Student: The target is a ferredoxin from Pseudomonadota: MLNEEMRACIDNCIACYRICTEMAANHCLERGGAHLEPDHYRTMLACAEICRSSAQLMMLGTPLHQYSCAACAEICETCADSCRDLDGMEDCVSACEACAASCRKMANA
The starting binder is a nanobody: EVQLVESGGGLVQPGGSLRLSCAASGFNFSMYMMSWVRQAPGKGLEWVAVINSLSTYIDYVDSVKGRFTISRDNAKKSLYLQMNSLRAEDTAVYYCARPSAKGGYRSLDLAVRGQGTLVTVSS
How does it sit on the target?

Tutor: It lies against a mostly helical surface. All structures and binding outcomes here are computed, not measured. Numbering is sequential along each chain, with no antibody scheme.

In CDR1, Met31 and Tyr32 rest on target Arg84, and Met33 meets target Glu97. In CDR2, Asn52, Ser53 and Thr56 form a hydrogen-bond network with target Ser94 and Glu97, Tyr57 covers target Ala98 and Ala101, and Asp59 pairs with target Lys105. CDR3 places Tyr105 and Arg106 near that same lysine.

Student: Does K102R/G104N damage binding?

Tutor: It doesn't; predicted binding improves, and this candidate becomes the current lead. In CDR3, Lys102 only grazes the target, whereas Arg102 hydrogen-bonds to target Thr78 and the Glu74 backbone and forms a salt bridge with Asp81. Binder Tyr57 also gains a hydrogen bond to target Lys105. Asn104, like the glycine before it, makes little contact, so arginine's broad, bond-donating tip is the likelier contributor, though the substitutions aren't separated.

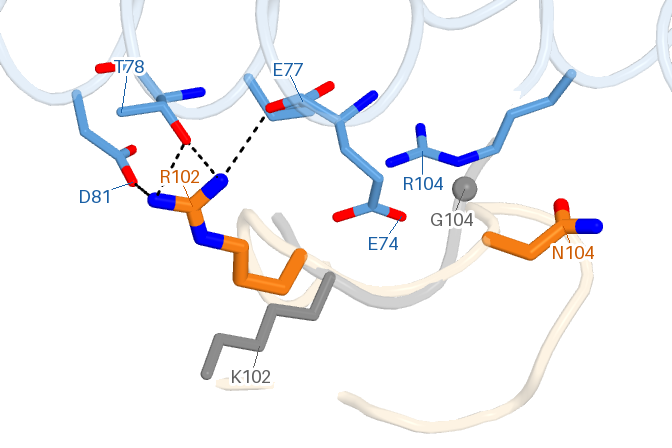
K102R/G104N near target Glu74, Thr78 and Asp81, with old side chains gray, new ones orange and target residues blue. The close-ups each come from a single predicted structure, whose polar contacts are dashed; the description keeps to bonds found in a majority of the models.

Student: Gain, loss or no change from D59E/R102K?

Tutor: A predicted loss. Binder Glu59 keeps aspartate's salt bridge to target Lys105, but Lys102 gives up arginine's bonds, and Tyr57 loses its hydrogen bond. That fits a preference for arginine, although D59E may share the cost.

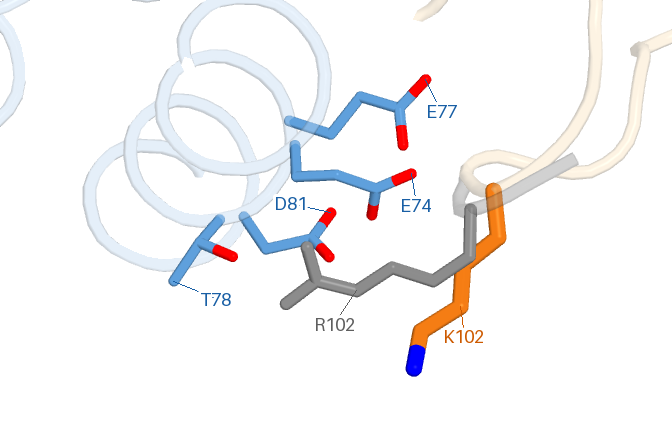
R102K beside target Glu74, Glu77, Thr78 and Asp81.

Student: Is N52I/R102S affinity-enhancing, affinity-reducing or neutral?

Tutor: Strongly affinity-reducing, by prediction. Ile52 touches target Ser94, Glu97 and Ala98 but cannot reproduce asparagine's hydrogen bonds to Ser94, and binder Thr56 loses its bond there too. Ser102 trades arginine's interactions for a backbone bond to target Glu77 and contact with Glu97. Either disruption could matter.

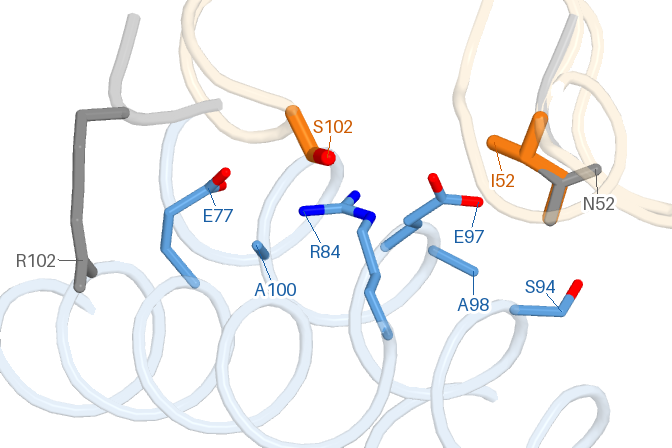
N52I/R102S near target Glu77, Ser94 and Glu97, with the old binder laid onto the new pose.

Student: Does L54G show enhanced affinity over the current lead?

Tutor: Yes, predicted affinity is enhanced, and the substitution is kept. Leu54 in CDR2 leans on target Glu90 and Ser94, while Gly54 makes a backbone hydrogen bond to Ser94. Glycine may let the loop adopt a shape that suits this helix.

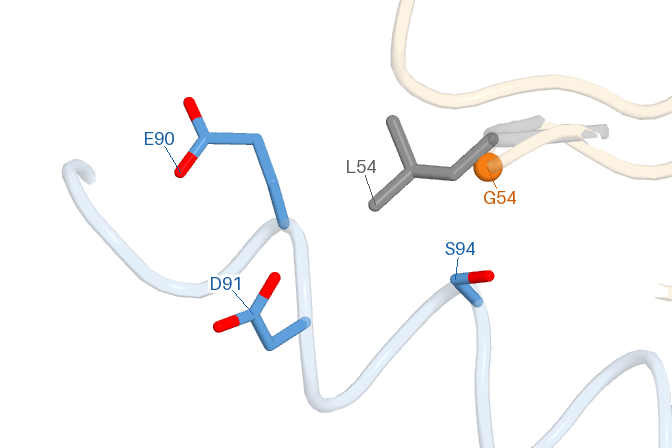
L54G beside target Glu90, Asp91 and Ser94.

Student: How does M31Q/G103N bind compared with the current lead?

Tutor: Much more weakly, in the model. Gln31 retains methionine's contacts with target Arg84 and Glu90 but loses Val93, plausibly a useful hydrophobic partner. Binder position 103 hardly touches the target before or after, though replacing glycine could strain CDR3.

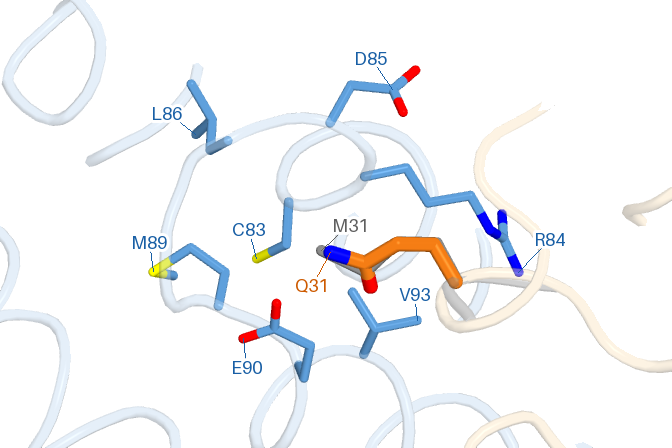
M31Q among target Arg84, Glu90 and Val93.

Student: Would G54N make the binder better?

Tutor: Probably not; it looks far worse. Asn54 rests against target Ser94 without glycine's backbone bond. Binder Asn52 and Thr56 each lose a hydrogen bond to that serine, while Ser53 gains one, so the substitution appears to unsettle its neighbours.

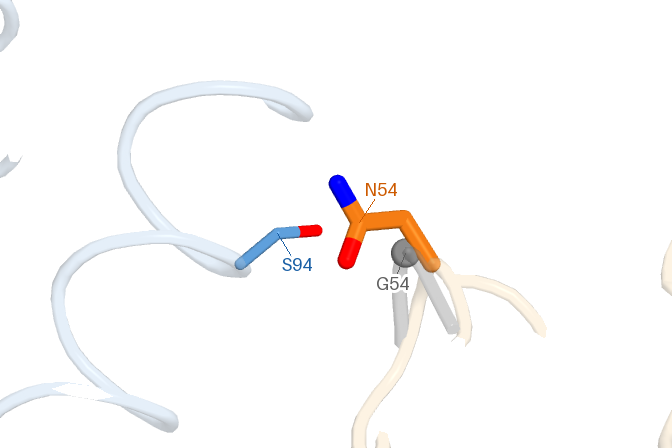
G54N beside target Ser94.

Student: Does Y57W harm binding?

Tutor: It does; predicted binding suffers badly. Tyr57 lies across target Ala98, Ala101 and Ser102 and hydrogen-bonds to Lys105. Tryptophan is bulkier and lacks the hydroxyl, but this candidate has no reliable placement, so a poor fit is only an inference.

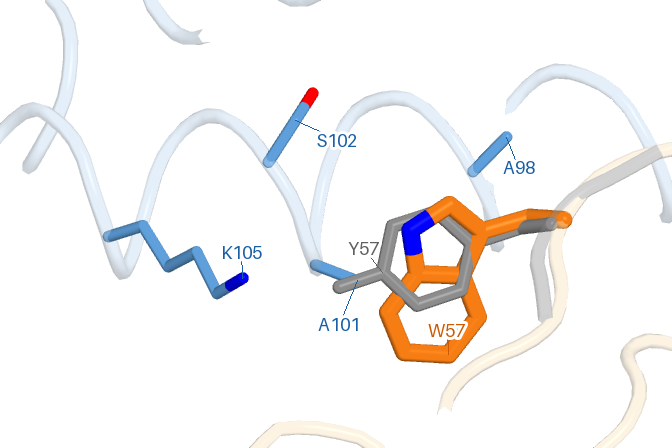
Y57W with target Ala98, Ala101, Ser102 and Lys105.

Student: Is N52V/G54T a gain, a loss or neither?

Tutor: A large predicted loss. Both original residues hydrogen-bond to target Ser94. Their branched replacements may constrain the loop, and valine has no polar group to offer, but the modelled complex is too uncertain to show new contacts.

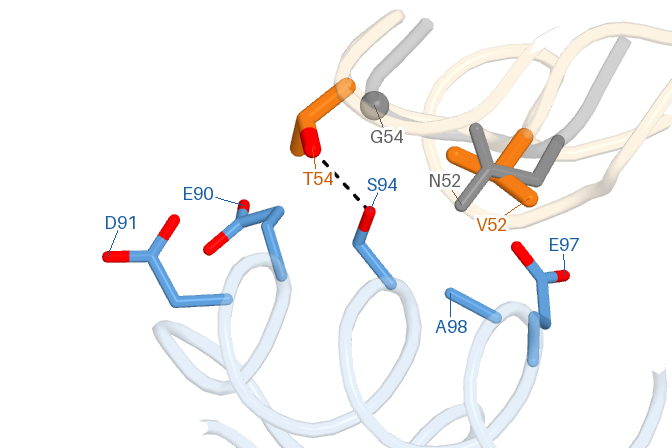
N52V/G54T near target Glu90, Ser94 and Glu97.

Student: How would you categorise the effect of Y57D on affinity?

Tutor: As sharply reducing, by prediction. No dependable binding arrangement emerges. A short, charged aspartate presumably cannot cover target Ala98 and Ala101 as the tyrosine ring does.

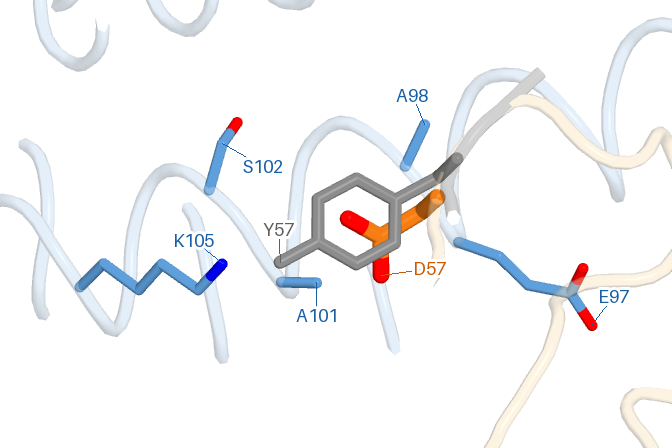
Y57D with target Glu97, Ala98, Ala101 and Lys105.

Student: Does G54S raise affinity above the current lead's?

Tutor: No, computed affinity is greatly diminished. The model cannot place this candidate confidently, leaving the fate of glycine's bond to target Ser94 unknown. With even small serine faring badly, backbone shape may matter more than bulk.

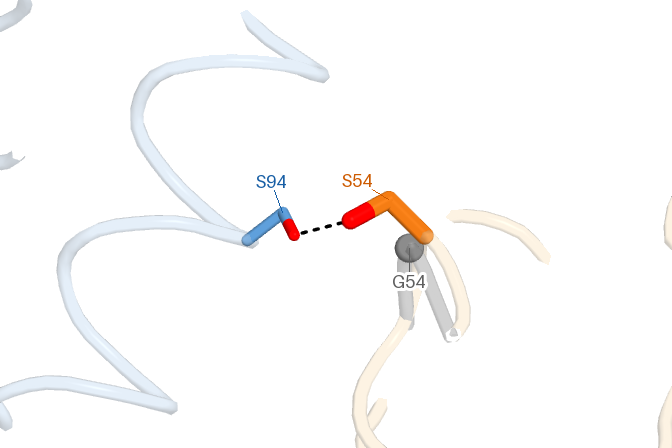
G54S beside target Ser94.

Student: Describe how S53Y/Y57V binds relative to the current lead.

Tutor: It is expected to bind far more weakly. Ser53 hydrogen-bonds to target Glu97 through both backbone and side chain, where tyrosine may be too large. Valine meanwhile removes the ring covering the target's alanines. Without a trustworthy structure, both explanations remain tentative.

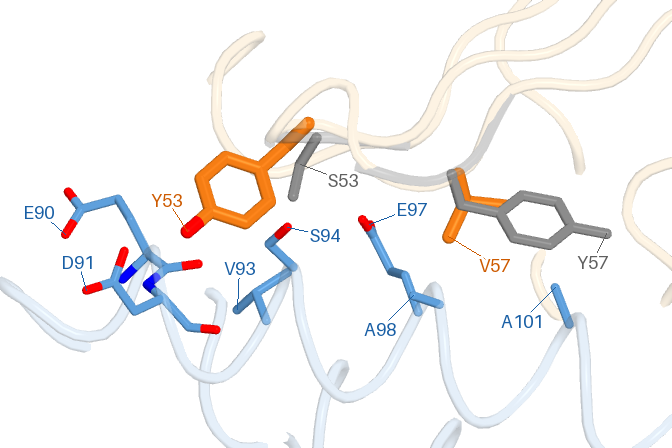
S53Y/Y57V laid onto the earlier design's pose, near target Ser94, Glu97, Ala98 and Ala101.

Student: Would R106W/A111D improve the binder?

Tutor: Probably, yes; it looks far better and becomes the current lead. Arg106 in CDR3 puts a positive charge near target Lys105. Trp106 instead lies against target Arg104, Lys105 and Asn108, plausibly relieving repulsion while its ring meets the long stems of the basic side chains.

Binder Arg102 also gains packing against target Thr78, although framework Lys65 now approaches the like-charged target Lys105. Binder position 111 makes no steady contact either way, so tryptophan offers the more direct explanation, but an indirect role for Asp111 remains possible.

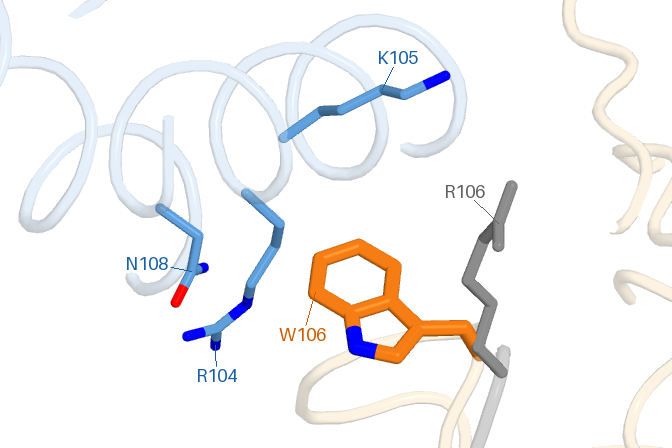
R106W beside target Arg104, Lys105 and Asn108.

Student: Is G103H damaging to binding?

Tutor: It is; predicted binding suffers. In the current lead, the Gly103 backbone hydrogen-bonds to target Glu77. His103 loses that bond and only brushes target Arg104. Binder Arg102 and Trp106 also lose packing against target Thr78 and Asn108, respectively. A new backbone bond from binder Ala101 to target Arg104 apparently doesn't compensate.

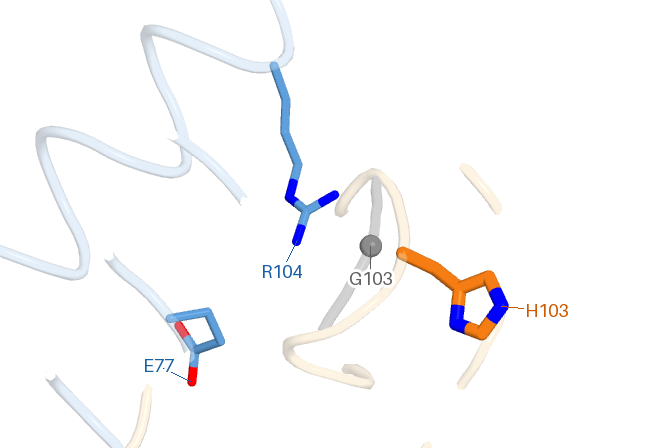
G103H near target Glu77 and Arg104.

Student: Gain, loss or no change with A101L/G103R?

Tutor: A large loss, as modelled. Binder Leu101 makes more contact than alanine, resting on target Glu77 and bonding through its backbone to Arg104. However, Arg103 loses glycine's bond to target Glu77, and binder Arg102 lets go of target Thr78. Again, replacing this glycine accompanies disruption next door.

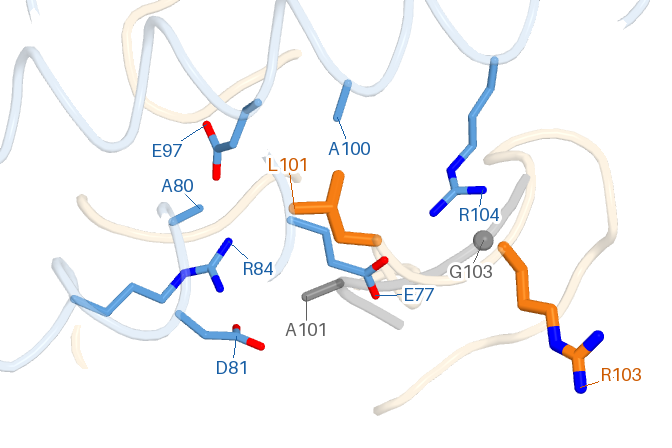
A101L/G103R near target Glu77, Asp81 and Arg104.

Student: Does N52S count as enhancing, reducing or neutral for affinity?

Tutor: Strongly reducing, in the prediction. Asn52 bonds to both the backbone and side chain of target Ser94 and rests on Glu97, whereas Ser52 merely skims Glu97. Serine is polar too, but probably lacks the reach of asparagine's amide.

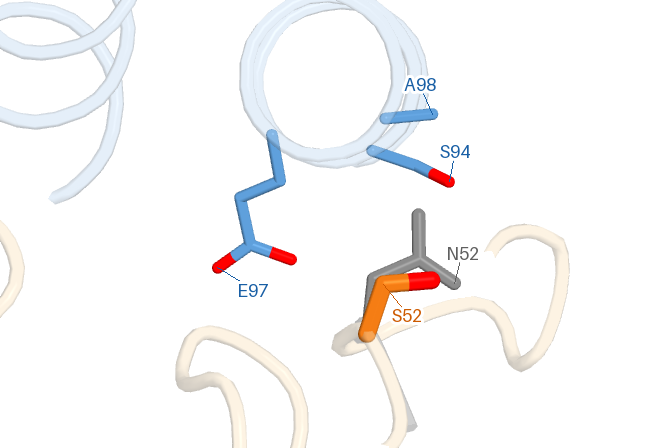
N52S with target Ser94, Glu97 and Ala98.

Student: Does G54R have higher affinity than the current lead?

Tutor: No, its expected affinity is much lower. Arginine may disturb the loop shape that lets glycine bond to target Ser94, but there is no reliable pose to confirm that.

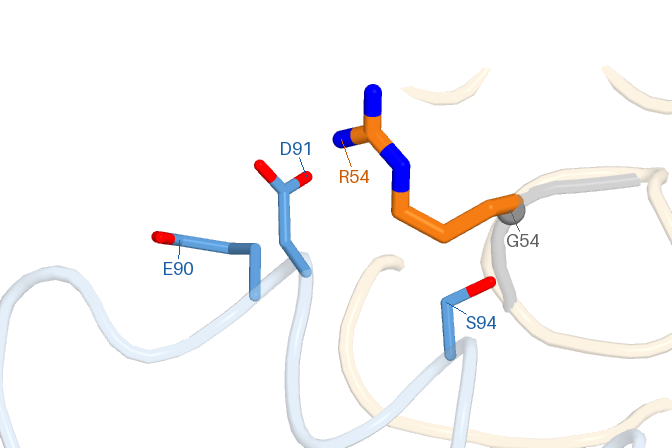
G54R laid onto the earlier design's pose, near target Glu90, Asp91 and Ser94.

Student: How does S53Y/G103S compare with the current lead?

Tutor: It is predicted to bind far more weakly. It replaces small residues that bond to target Glu97 and Glu77, respectively. Crowding in CDR2 or lost flexibility in CDR3 could contribute, but the new contacts are unresolved.

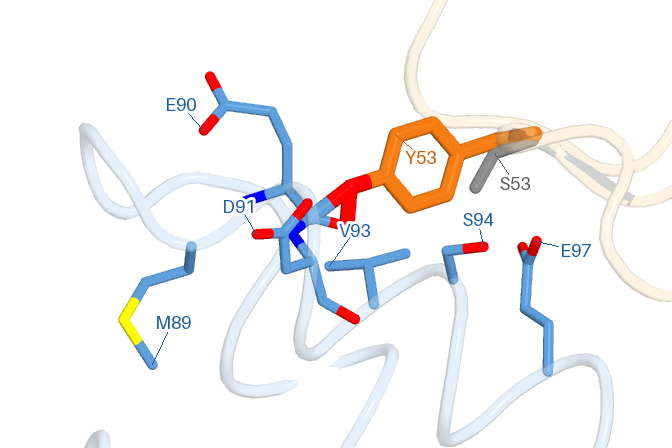
S53Y among target Glu90, Val93, Ser94 and Glu97.

Student: Would M33N make a better binder?

Tutor: Probably not; it looks much worse. Met33 lies against target Glu97 and bonds to it through the backbone. Shorter, polar asparagine may fill that space poorly, though the model settles on no convincing arrangement.

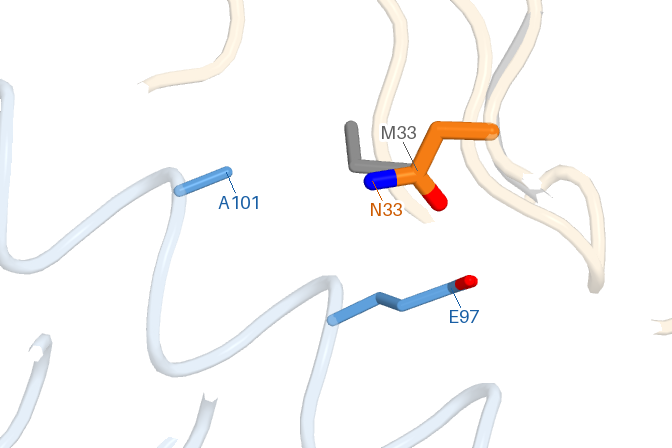
M33N laid onto the earlier design's pose, near target Glu97 and Ala101.

Student: Does Y32S/Y105D impair binding?

Tutor: It does; modelled binding suffers greatly. Tyr32 rests on target Arg84, and Tyr105 on target Ala101. Ser32 only grazes target Glu97, Asp105 finds no steady partner, and binder Met33 loses its backbone bond. Lost aromatic packing is a plausible cause, though each ring's share is unknown.

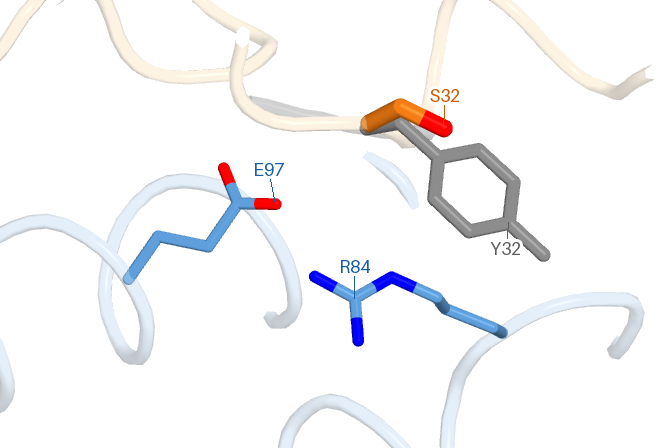
Y32S near target Arg84 and Glu97.

Student: Which candidate comes out best overall?

Tutor: The one carrying L54G/K102R/G104N/R106W/A111D, which has a confidently modelled interface and is predicted to bind far better than the start. Its sequence is: EVQLVESGGGLVQPGGSLRLSCAASGFNFSMYMMSWVRQAPGKGLEWVAVINSGSTYIDYVDSVKGRFTISRDNAKKSLYLQMNSLRAEDTAVYYCARPSARGNYWSLDLDVRGQGTLVTVSS

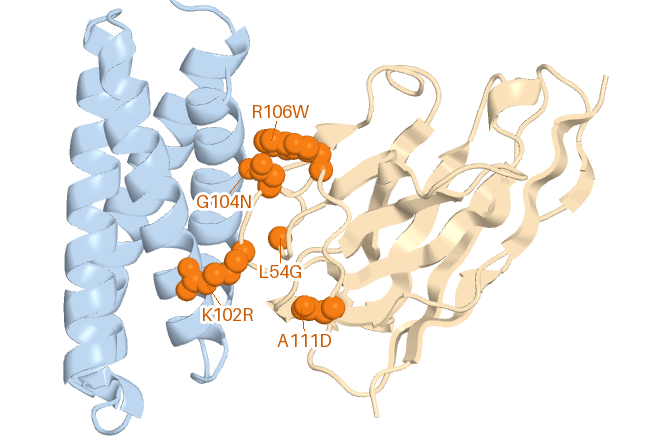
The final complex, with the target pale blue, the binder pale orange and side chains that differ from the start as orange spheres.

Student: What does this target want from a binder?

Tutor: Around target Ser94 and Glu97, the predictions favor a precise polar network: an amide at binder position 52, small hydroxyl residues at 53 and 56, and glycine at 54. Beside it they favor packing from binder Met31, Tyr32 and Met33, with the rings of Tyr57 and Tyr105 over the target's alanine patch.

In CDR3, they favor Arg102 facing the target's acidic region, where it bonds to Thr78 and, in the final design, forms its salt bridge with Glu74. They also favor flexible Gly103 beside target Glu77, and a neutral aromatic, Trp106, against target Arg104, Lys105 and Asn108. Binder Asn104 and Asp111 are carried along without a demonstrated role.

They argue against replacing the glycines at binder positions 54 and 103, shortening Asn52 or making it hydrophobic, and trading the contacting methionines or tyrosines for small or polar residues. Even tryptophan fares poorly at 57. Bulk at 53 and positive charge at 106 also look best avoided, though that evidence comes only from paired substitutions.